# Nanobody variants against a Bacteroides RelE/ParE toxin

Our target was a type II toxin-antitoxin system RelE/ParE family toxin from Bacteroides.

Target sequence: MEIVWLASAIEDFVSLLEKVDSLFGKAVATKVKYKISSHINLLASFPCMGMRDFYFSDDKYDVRYLINTPNVIYYAISRNEILIISILDTRQSPEMIRHTIAEILKQSR

Starting nanobody, numbered sequentially along the chain: EVQLVESGGGLVQAGGSLRLSCAASGFTSSIYEDGWYRQAPGKQRVVVAQISSSGTTGYANSVKGRFTISRDNAKNTVYLQMNSLKPEDTAVYYCARDIYTGFGFEQSWGQGTQVTVSS

A model of the two together, with the target as the first chain:
Amino acid sequence: MEIVWLASAIEDFVSLLEKVDSLFGKAVATKVKYKISSHINLLASFPCMGMRDFYFSDDKYDVRYLINTPNVIYYAISRNEILIISILDTRQSPEMIRHTIAEILKQSR
Amino acid sequence: EVQLVESGGGLVQAGGSLRLSCAASGFTSSIYEDGWYRQAPGKQRVVVAQISSSGTTGYANSVKGRFTISRDNAKNTVYLQMNSLKPEDTAVYYCARDIYTGFGFEQSWGQGTQVTVSS
Repeated sequence: MEIVWLASAIEDFVSLLEKVDSLFGKAVATKVKYKISSHINLLASFPCMGMRDFYFSDDKYDVRYLINTPNVIYYAISRNEILIISILDTRQSPEMIRHTIAEILKQSR
Repeated sequence: EVQLVESGGGLVQAGGSLRLSCAASGFTSSIYEDGWYRQAPGKQRVVVAQISSSGTTGYANSVKGRFTISRDNAKNTVYLQMNSLKPEDTAVYYCARDIYTGFGFEQSWGQGTQVTVSS
């Protein structure tokens, strides 16, 4: 299956790596870059490996997430594509995460 | 599709300086980063320095204050100025461009250039 990153996911990834660089240095940020990227790339072979998010899933989109501590990677399966929606810090409140995903999905309609 | 060619490696005595160049060609997106990595014999390739498309730089702790990354956008060329070189800096140095598109994160590599620092 083809993996497509939404602009929000690209922005989240770059911002996250900048934060890791600031806190822990460039070497750690580079390891995190590869760790997240290779985890996402598994979805091409295993699109259903993430936990299903029943709040956001409907008959058009199968919304799921991967745990890549301390981050969560939200994605959707639609037709023959995997859409990477957002990469969020799990230390945010569940309400903040839900609000963020809702806004992204609203704009993608 | 992006091609990277490194140059400027060689043999230098400890305390000396070298300037590496990486000429880039081919298509790229508006969101990208250029970087220098190095690999010593028997070790993993590690990041040395990066510069974003907006000019923000980052360095590995082992080279801060000694190495400077820069980019000439008109020449599409990235430089690594290496000062106060130590024998521990001996490695093959690779240039890489990280590109962020709707198809994800992609990385293009040069062939590498040898830097040898003698004591």

Every structure and binding change that follows was predicted by computation, and none was observed in an experiment.

## Trial 1: I31->R

We began in the binder's CDR1 with I31->R, at an isoleucine that grazed the target's I10 and V14. For this variant, the predicted affinity declined, and the starting design remained the parent sequence. No reliable pose emerged, but a charged side chain may have been a poor neighbour for those two hydrophobic residues.

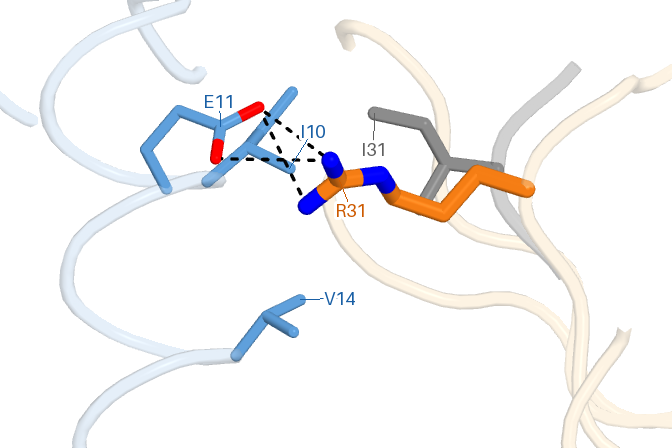
I31->R near target I10, E11 and V14, with the old side chain gray, the new one orange and target residues blue. Dashes in these pictures mark polar contacts in a single prediction; only those that persist from model to model count as bonds in the text.

## Trial 2: Y59->T

Over in CDR2, Y59->T replaced a tyrosine that only brushed the target's K26. The mutation was predicted to leave the nanobody less able to bind, and it was dropped. The variant's placement was uncertain, and so faint a contact did little to explain the loss.

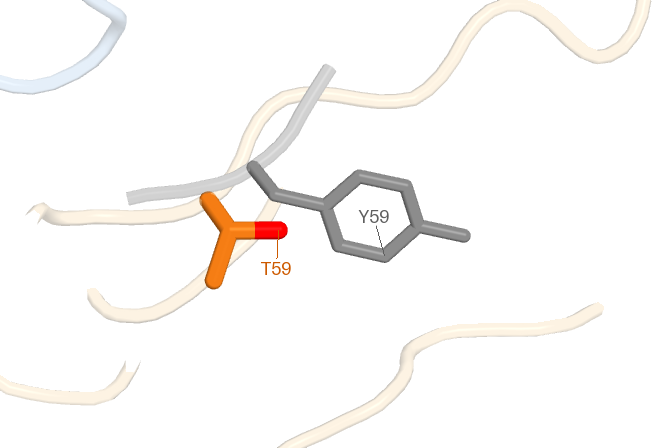
Y59->T, with no target residue near enough to be drawn.

## Trial 3: F105->S

Next came F105->S in CDR3, where the phenylalanine rested against the target's F13, K33 and Y34. Against the parent sequence, modelled binding came out far worse. There was no trustworthy complex to inspect, but a small, polar serine presumably could not cover the two aromatic rings and the lysine's hydrocarbon stem as phenylalanine had.

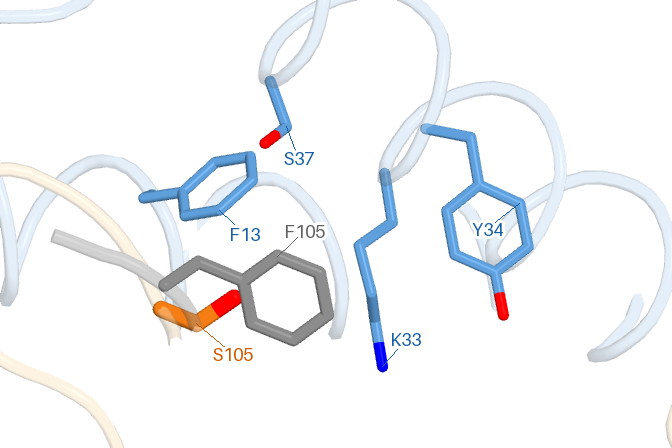
F105->S laid onto the parent's pose, with target F13, K33, Y34 and S37.

## Trial 4: G104->V

One residue back, G104->V put a branched side chain on a glycine that lightly touched the target's W5. The computed verdict was greatly reduced binding, so the glycine stayed. The variant found no convincing pose. Perhaps there was no room for a side chain, or the loop needed backbone angles that only glycine adopts easily.

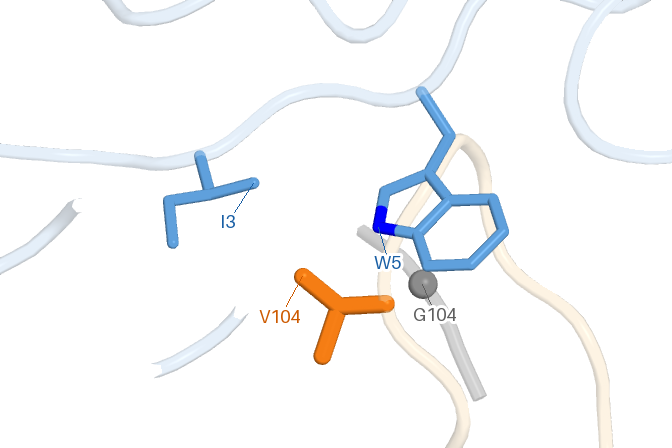
G104->V laid onto the parent's pose, beside target I3 and W5.

## Trial 5: G102->E/F103->D

G102->E/F103->D brought two acids into CDR3. Binder G102 had shared a backbone-to-backbone hydrogen bond with the target's W5, while binder F103 lay against the target's E2. This pair went down as strongly destabilizing for predicted binding, and was discarded.

No dependable structure resulted. Repulsion from target E2 was one plausible cause and the lost ring another, but we could not divide the blame between the mutations.

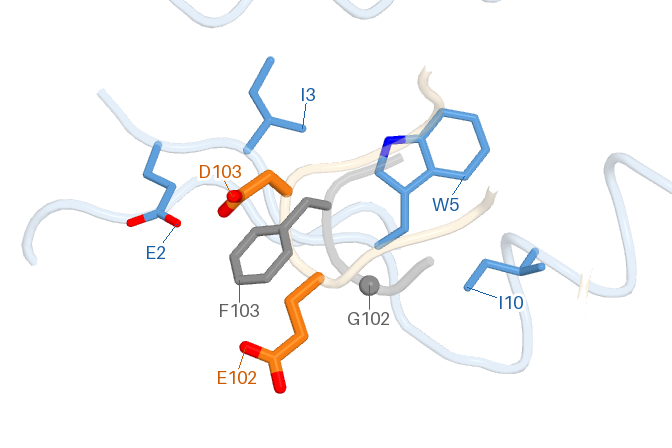
G102->E/F103->D laid onto the parent's pose, with target E2, I3, W5 and I10.

## Trial 6: G58->S

We then looked at G58->S in CDR2, where the glycine just reached the target's D21 and K26. The predicted call was essentially no change in binding, and the parent sequence stood.

The serine hydrogen-bonded to target D21 and leaned on K26. Why no gain? An exposed hydrogen bond often just replaces one made to water, and that may have happened here.

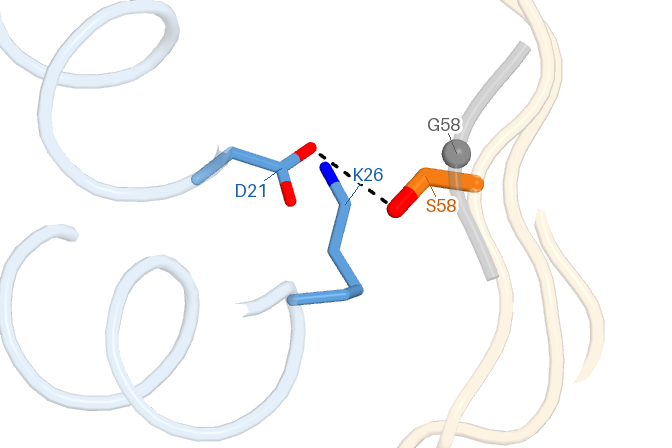
G58->S beside target D21 and K26.

## Trial 7: G104->E

G104->E took us back to the CDR3 glycine that skimmed the target's W5. With glutamate there, the computed affinity fell sharply, and no pose could be assigned with confidence. A hydrophobic and a charged replacement had now fared alike, which pointed toward a need for glycine's small size or flexibility.

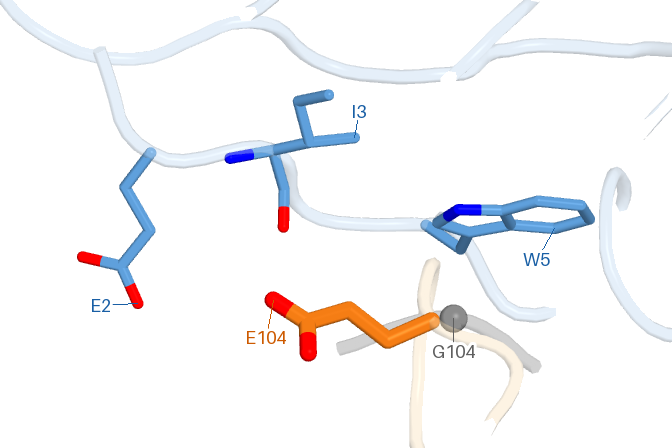
G104->E laid onto the parent's pose, near target E2, I3 and W5.

## Trial 8: G102->V

G102->V changed the CDR3 glycine whose backbone bonded to that of the target's W5. This variant was expected to be better able to bind, and it became the parent sequence.

Valine kept the same hydrogen bond and added no steady contact, so contacts alone did not explain the gain. Target W5 sat in a strand, and valine favors extended backbones, so it may have held the loop in a shape suited to pairing.

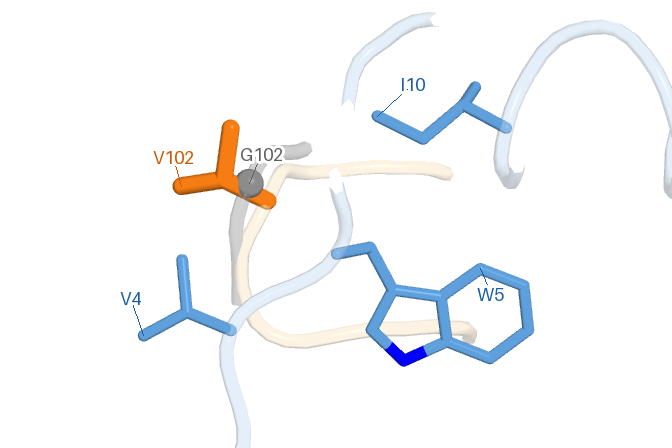
G102->V with target V4, W5 and I10.

## Trial 9: Q107->F

With V102 in place, Q107->F replaced a CDR3 glutamine that both hydrogen-bonded to the target's Y34 and lay against it. Relative to the parent sequence, the prediction was far worse. The binder could not be placed reliably. Phenylalanine lacks glutamine's amide, so the lost hydrogen bond was a likely contributor.

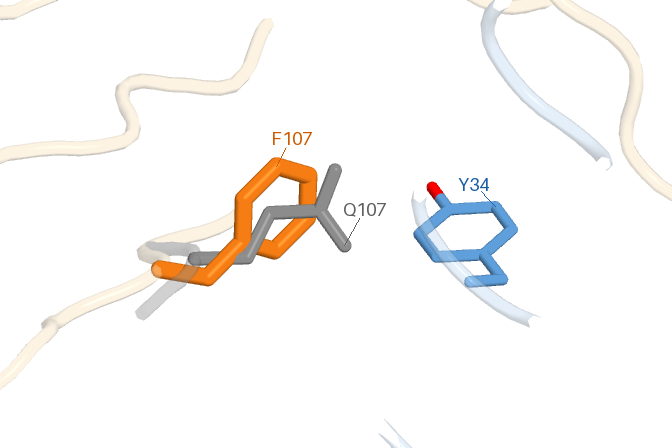
Q107->F laid onto the parent's pose, next to target Y34.

## Trial 10: G58->Q

G58->Q put a long polar side chain on the CDR2 glycine at the edge of the target's D21 and K26. The verdict was a large drop in predicted binding, with no credible pose. Since serine had been tolerated, glycine was not essential here. Glutamine may have been unable to fit while reproducing serine's short-range hydrogen bond.

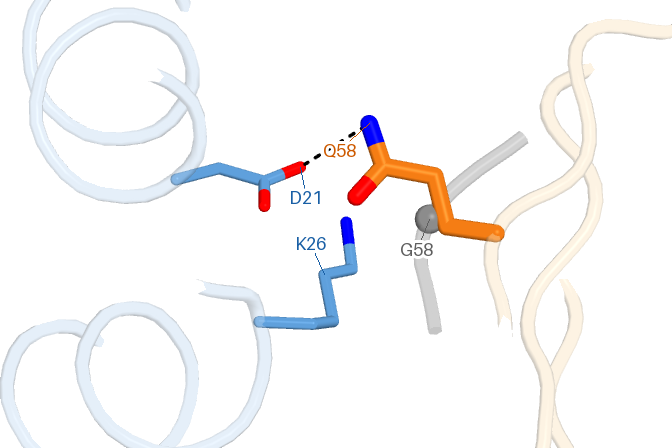
G58->Q beside target D21 and K26.

## Trial 11: Q50->W

Still in CDR2, Q50->W exchanged a glutamine that ran alongside the target's K26 and hydrogen-bonded to it. The change was computed to be severely destabilizing for binding. The new geometry remained unclear, but tryptophan probably gave up that bond and crowded the target helix carrying the lysine.

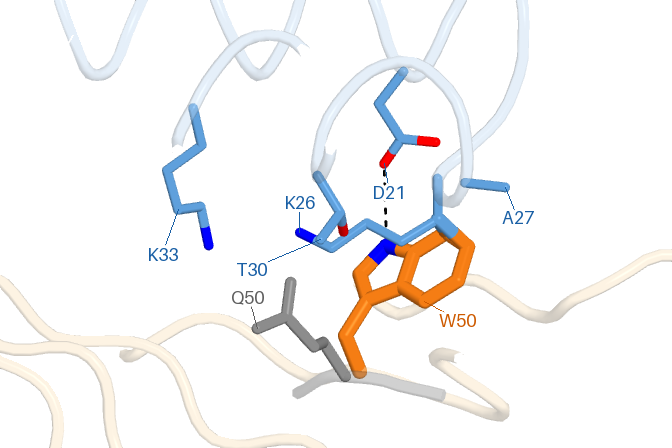
Q50->W among target D21, K26, A27, T30 and K33.

## Trial 12: Y100->F

We turned next to Y100->F, which removed a single hydroxyl from CDR3. In the parent sequence, this tyrosine nestled against the target's F13 and V14 and hydrogen-bonded to its K33. The predicted call was much weaker binding, so tyrosine stayed.

No firm pose was obtained. Because the ring was retained, the hydroxyl seemed to matter, most likely through the bond to target K33.

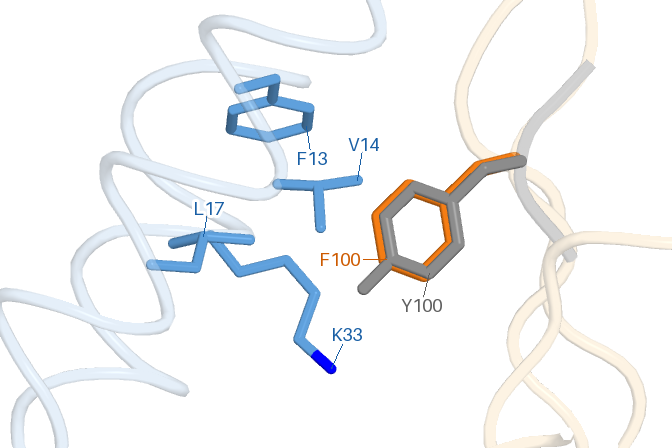
Y100->F with target F13, V14, L17 and K33.

## Trial 13: T101->S

Next door, T101->S trimmed a methyl group from a threonine in glancing contact with the target's W5 and I10. For this variant, the modelled affinity improved, and S101 joined V102 in the parent sequence.

Serine touched the same two residues just as lightly, leaving the gain unexplained by contacts. Losing the branch possibly let the loop settle more comfortably.

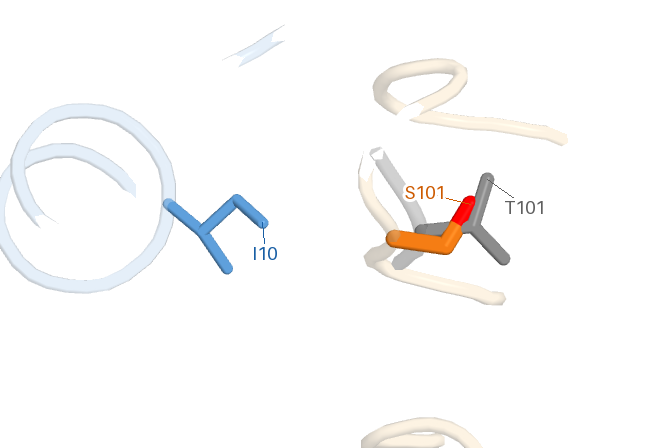
T101->S near target I10.

## Trial 14: E33->G

In CDR1, E33->G removed a glutamate that formed salt bridges with the target's K26 and K33. The mutation was predicted to leave the nanobody far less able to bind, and was not kept. No well-defined complex emerged. Both lysines had presumably lost a charge partner, and glycine may also have loosened the binder's backbone.

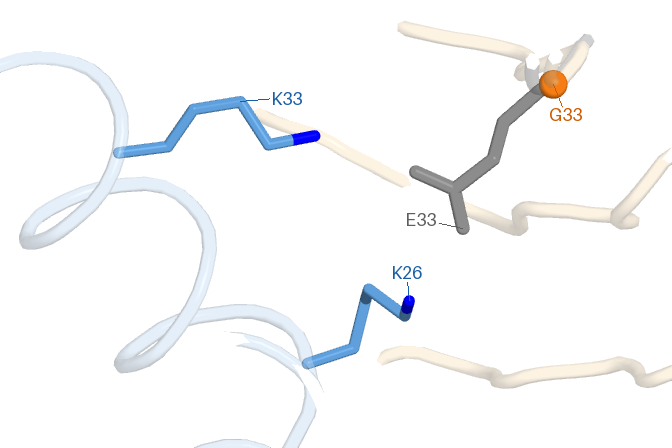
E33->G laid onto the parent's pose, with target K26 and K33.

## Trial 15: G58->A/S101->T

G58->A/S101->T added a methyl group in each of two loops. Binder G58 had grazed the target's K26, and binder S101 its W5 and I10. Compared with the parent sequence, computed binding was far worse, and neither mutation was retained.

The pose was unresolved. Restoring threonine probably surrendered the earlier gain, and alanine may have added bulk without serine's compensating hydrogen bond, but this trial did not separate the two effects.

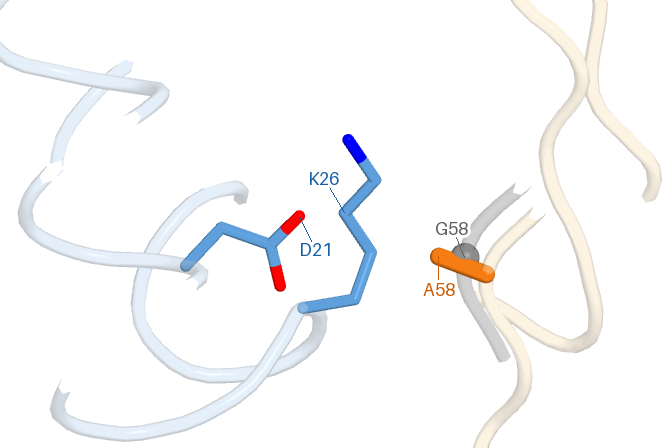
The G58->A mutation beside target D21 and K26.

## Trial 16: Y100->A/F105->P

Y100->A/F105->P replaced two CDR3 aromatics. The tyrosine had covered the target's F13 and V14 and bonded to its K33, while the phenylalanine met target F13, K33, Y34 and S37. The predicted verdict was sharply reduced binding, with no reliable placement.

That agreed with the single mutations at both positions. Much of the hydrophobic contact was probably gone, and proline may also have distorted the loop.

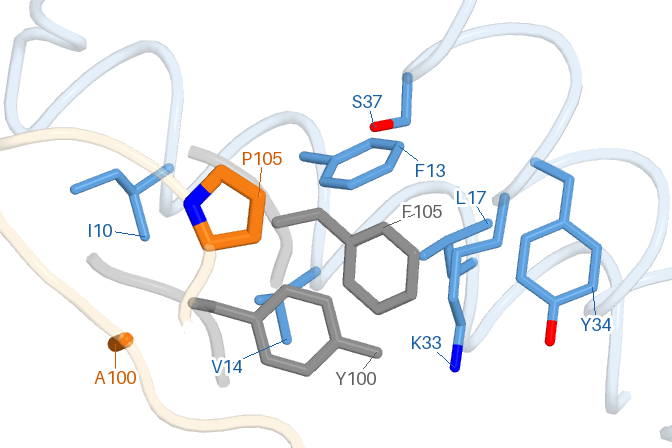
Y100->A/F105->P laid onto the parent's pose, with target residues including F13, V14, K33, Y34 and S37.

## Trial 17: F103->R/E106->R

F103->R/E106->R brought two arginines into CDR3. By now binder F103 only brushed the target's E2, I3 and W5, and binder E106 had no lasting target contact. The pair registered as stabilizing for predicted binding, and both entered the parent sequence.

R103 lightly touched target I3 and W5, and R106 had no steady partner, so direct contacts offered no explanation. A more positive loop may have suited nearby acids such as target E2, though neither mutation could be credited alone.

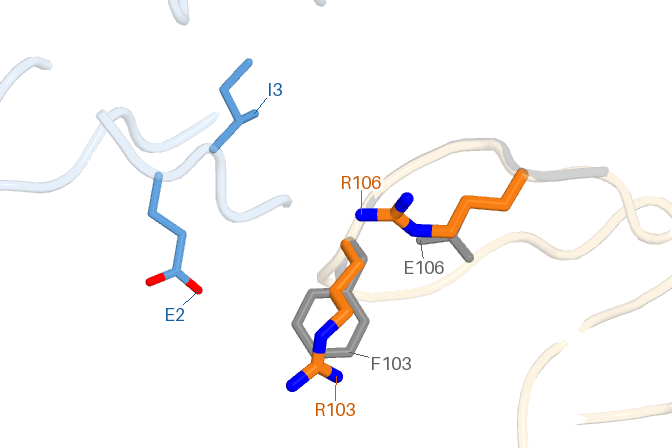
F103->R/E106->R with target E2 and I3.

## Trial 18: G104->A/Q107->R

We looked then at G104->A/Q107->R, which changed the glycine skimming the target's W5 and the glutamine resting on and bonded to its Y34. The predicted call was a large loss of binding, and the parent sequence stood.

Without a dependable pose or separate tests, the cause stayed open. Both positions had resisted substitution before, so a strained loop and a lost amide contact were each plausible.

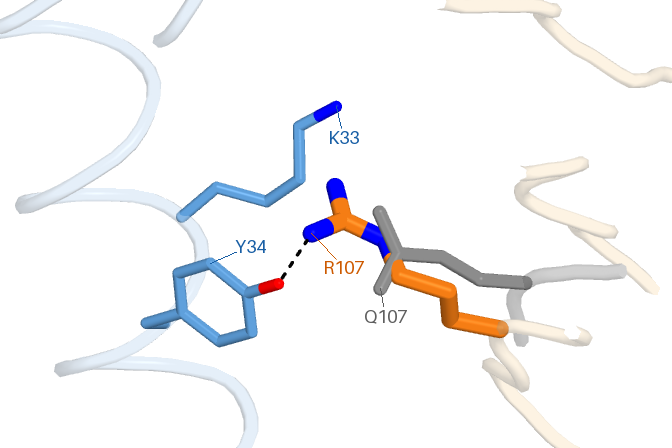
The Q107->R mutation near target K33 and Y34.

## The best design and what the target wanted

The best design was the variant from trial 17, carrying T101->S/G102->V/F103->R/E106->R. Its predicted binding was far better than that of the starting nanobody, and its interface was modelled with confidence.

Final sequence: EVQLVESGGGLVQAGGSLRLSCAASGFTSSIYEDGWYRQAPGKQRVVVAQISSSGTTGYANSVKGRFTISRDNAKNTVYLQMNSLKPEDTAVYYCARDIYSVRGFRQSWGQGTQVTVSS

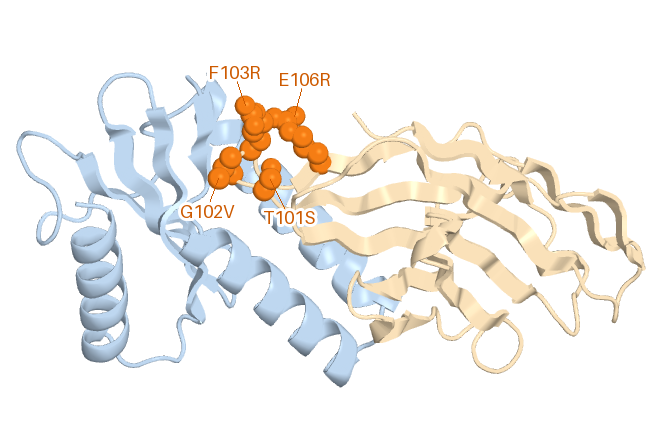
The whole final complex, with the target pale blue, the binder pale orange and side chains that differ from the start as orange spheres.

So what did the predictions favor? Against the target's helices, they favored acidic and polar partners for two lysines. Binder E33 bridged target K26 and K33, and binder Q50 hydrogen-bonded to K26. Binder D98 also paired with target K33, and framework V47 lay against target K26, A27 and T30, although those two binder positions were never varied.

Beside that network, they favored aromatics on the binder: tyrosine at 100, hydroxyl included, over target F13 and V14, and phenylalanine at 105 against target F13, K33, Y34 and S37. Glutamine at 107 supplied a hydrogen bond to target Y34.

Near the target's strand, they favored serine at binder position 101, valine at 102 pairing its backbone with target W5, and glycine at 104, along with the arginine pair at 103 and 106. These choices improved on the start without any new close contact from the mutated residues, perhaps through loop shape and charge.

The predictions argued against acids at 102 and 103 together, glutamine at 58, tryptophan at 50, arginine at 31 and threonine at 59. Above all, they favored keeping the binder's E33, Q50, Y100, G104, F105 and Q107 intact while adjusting the CDR3 residues around them.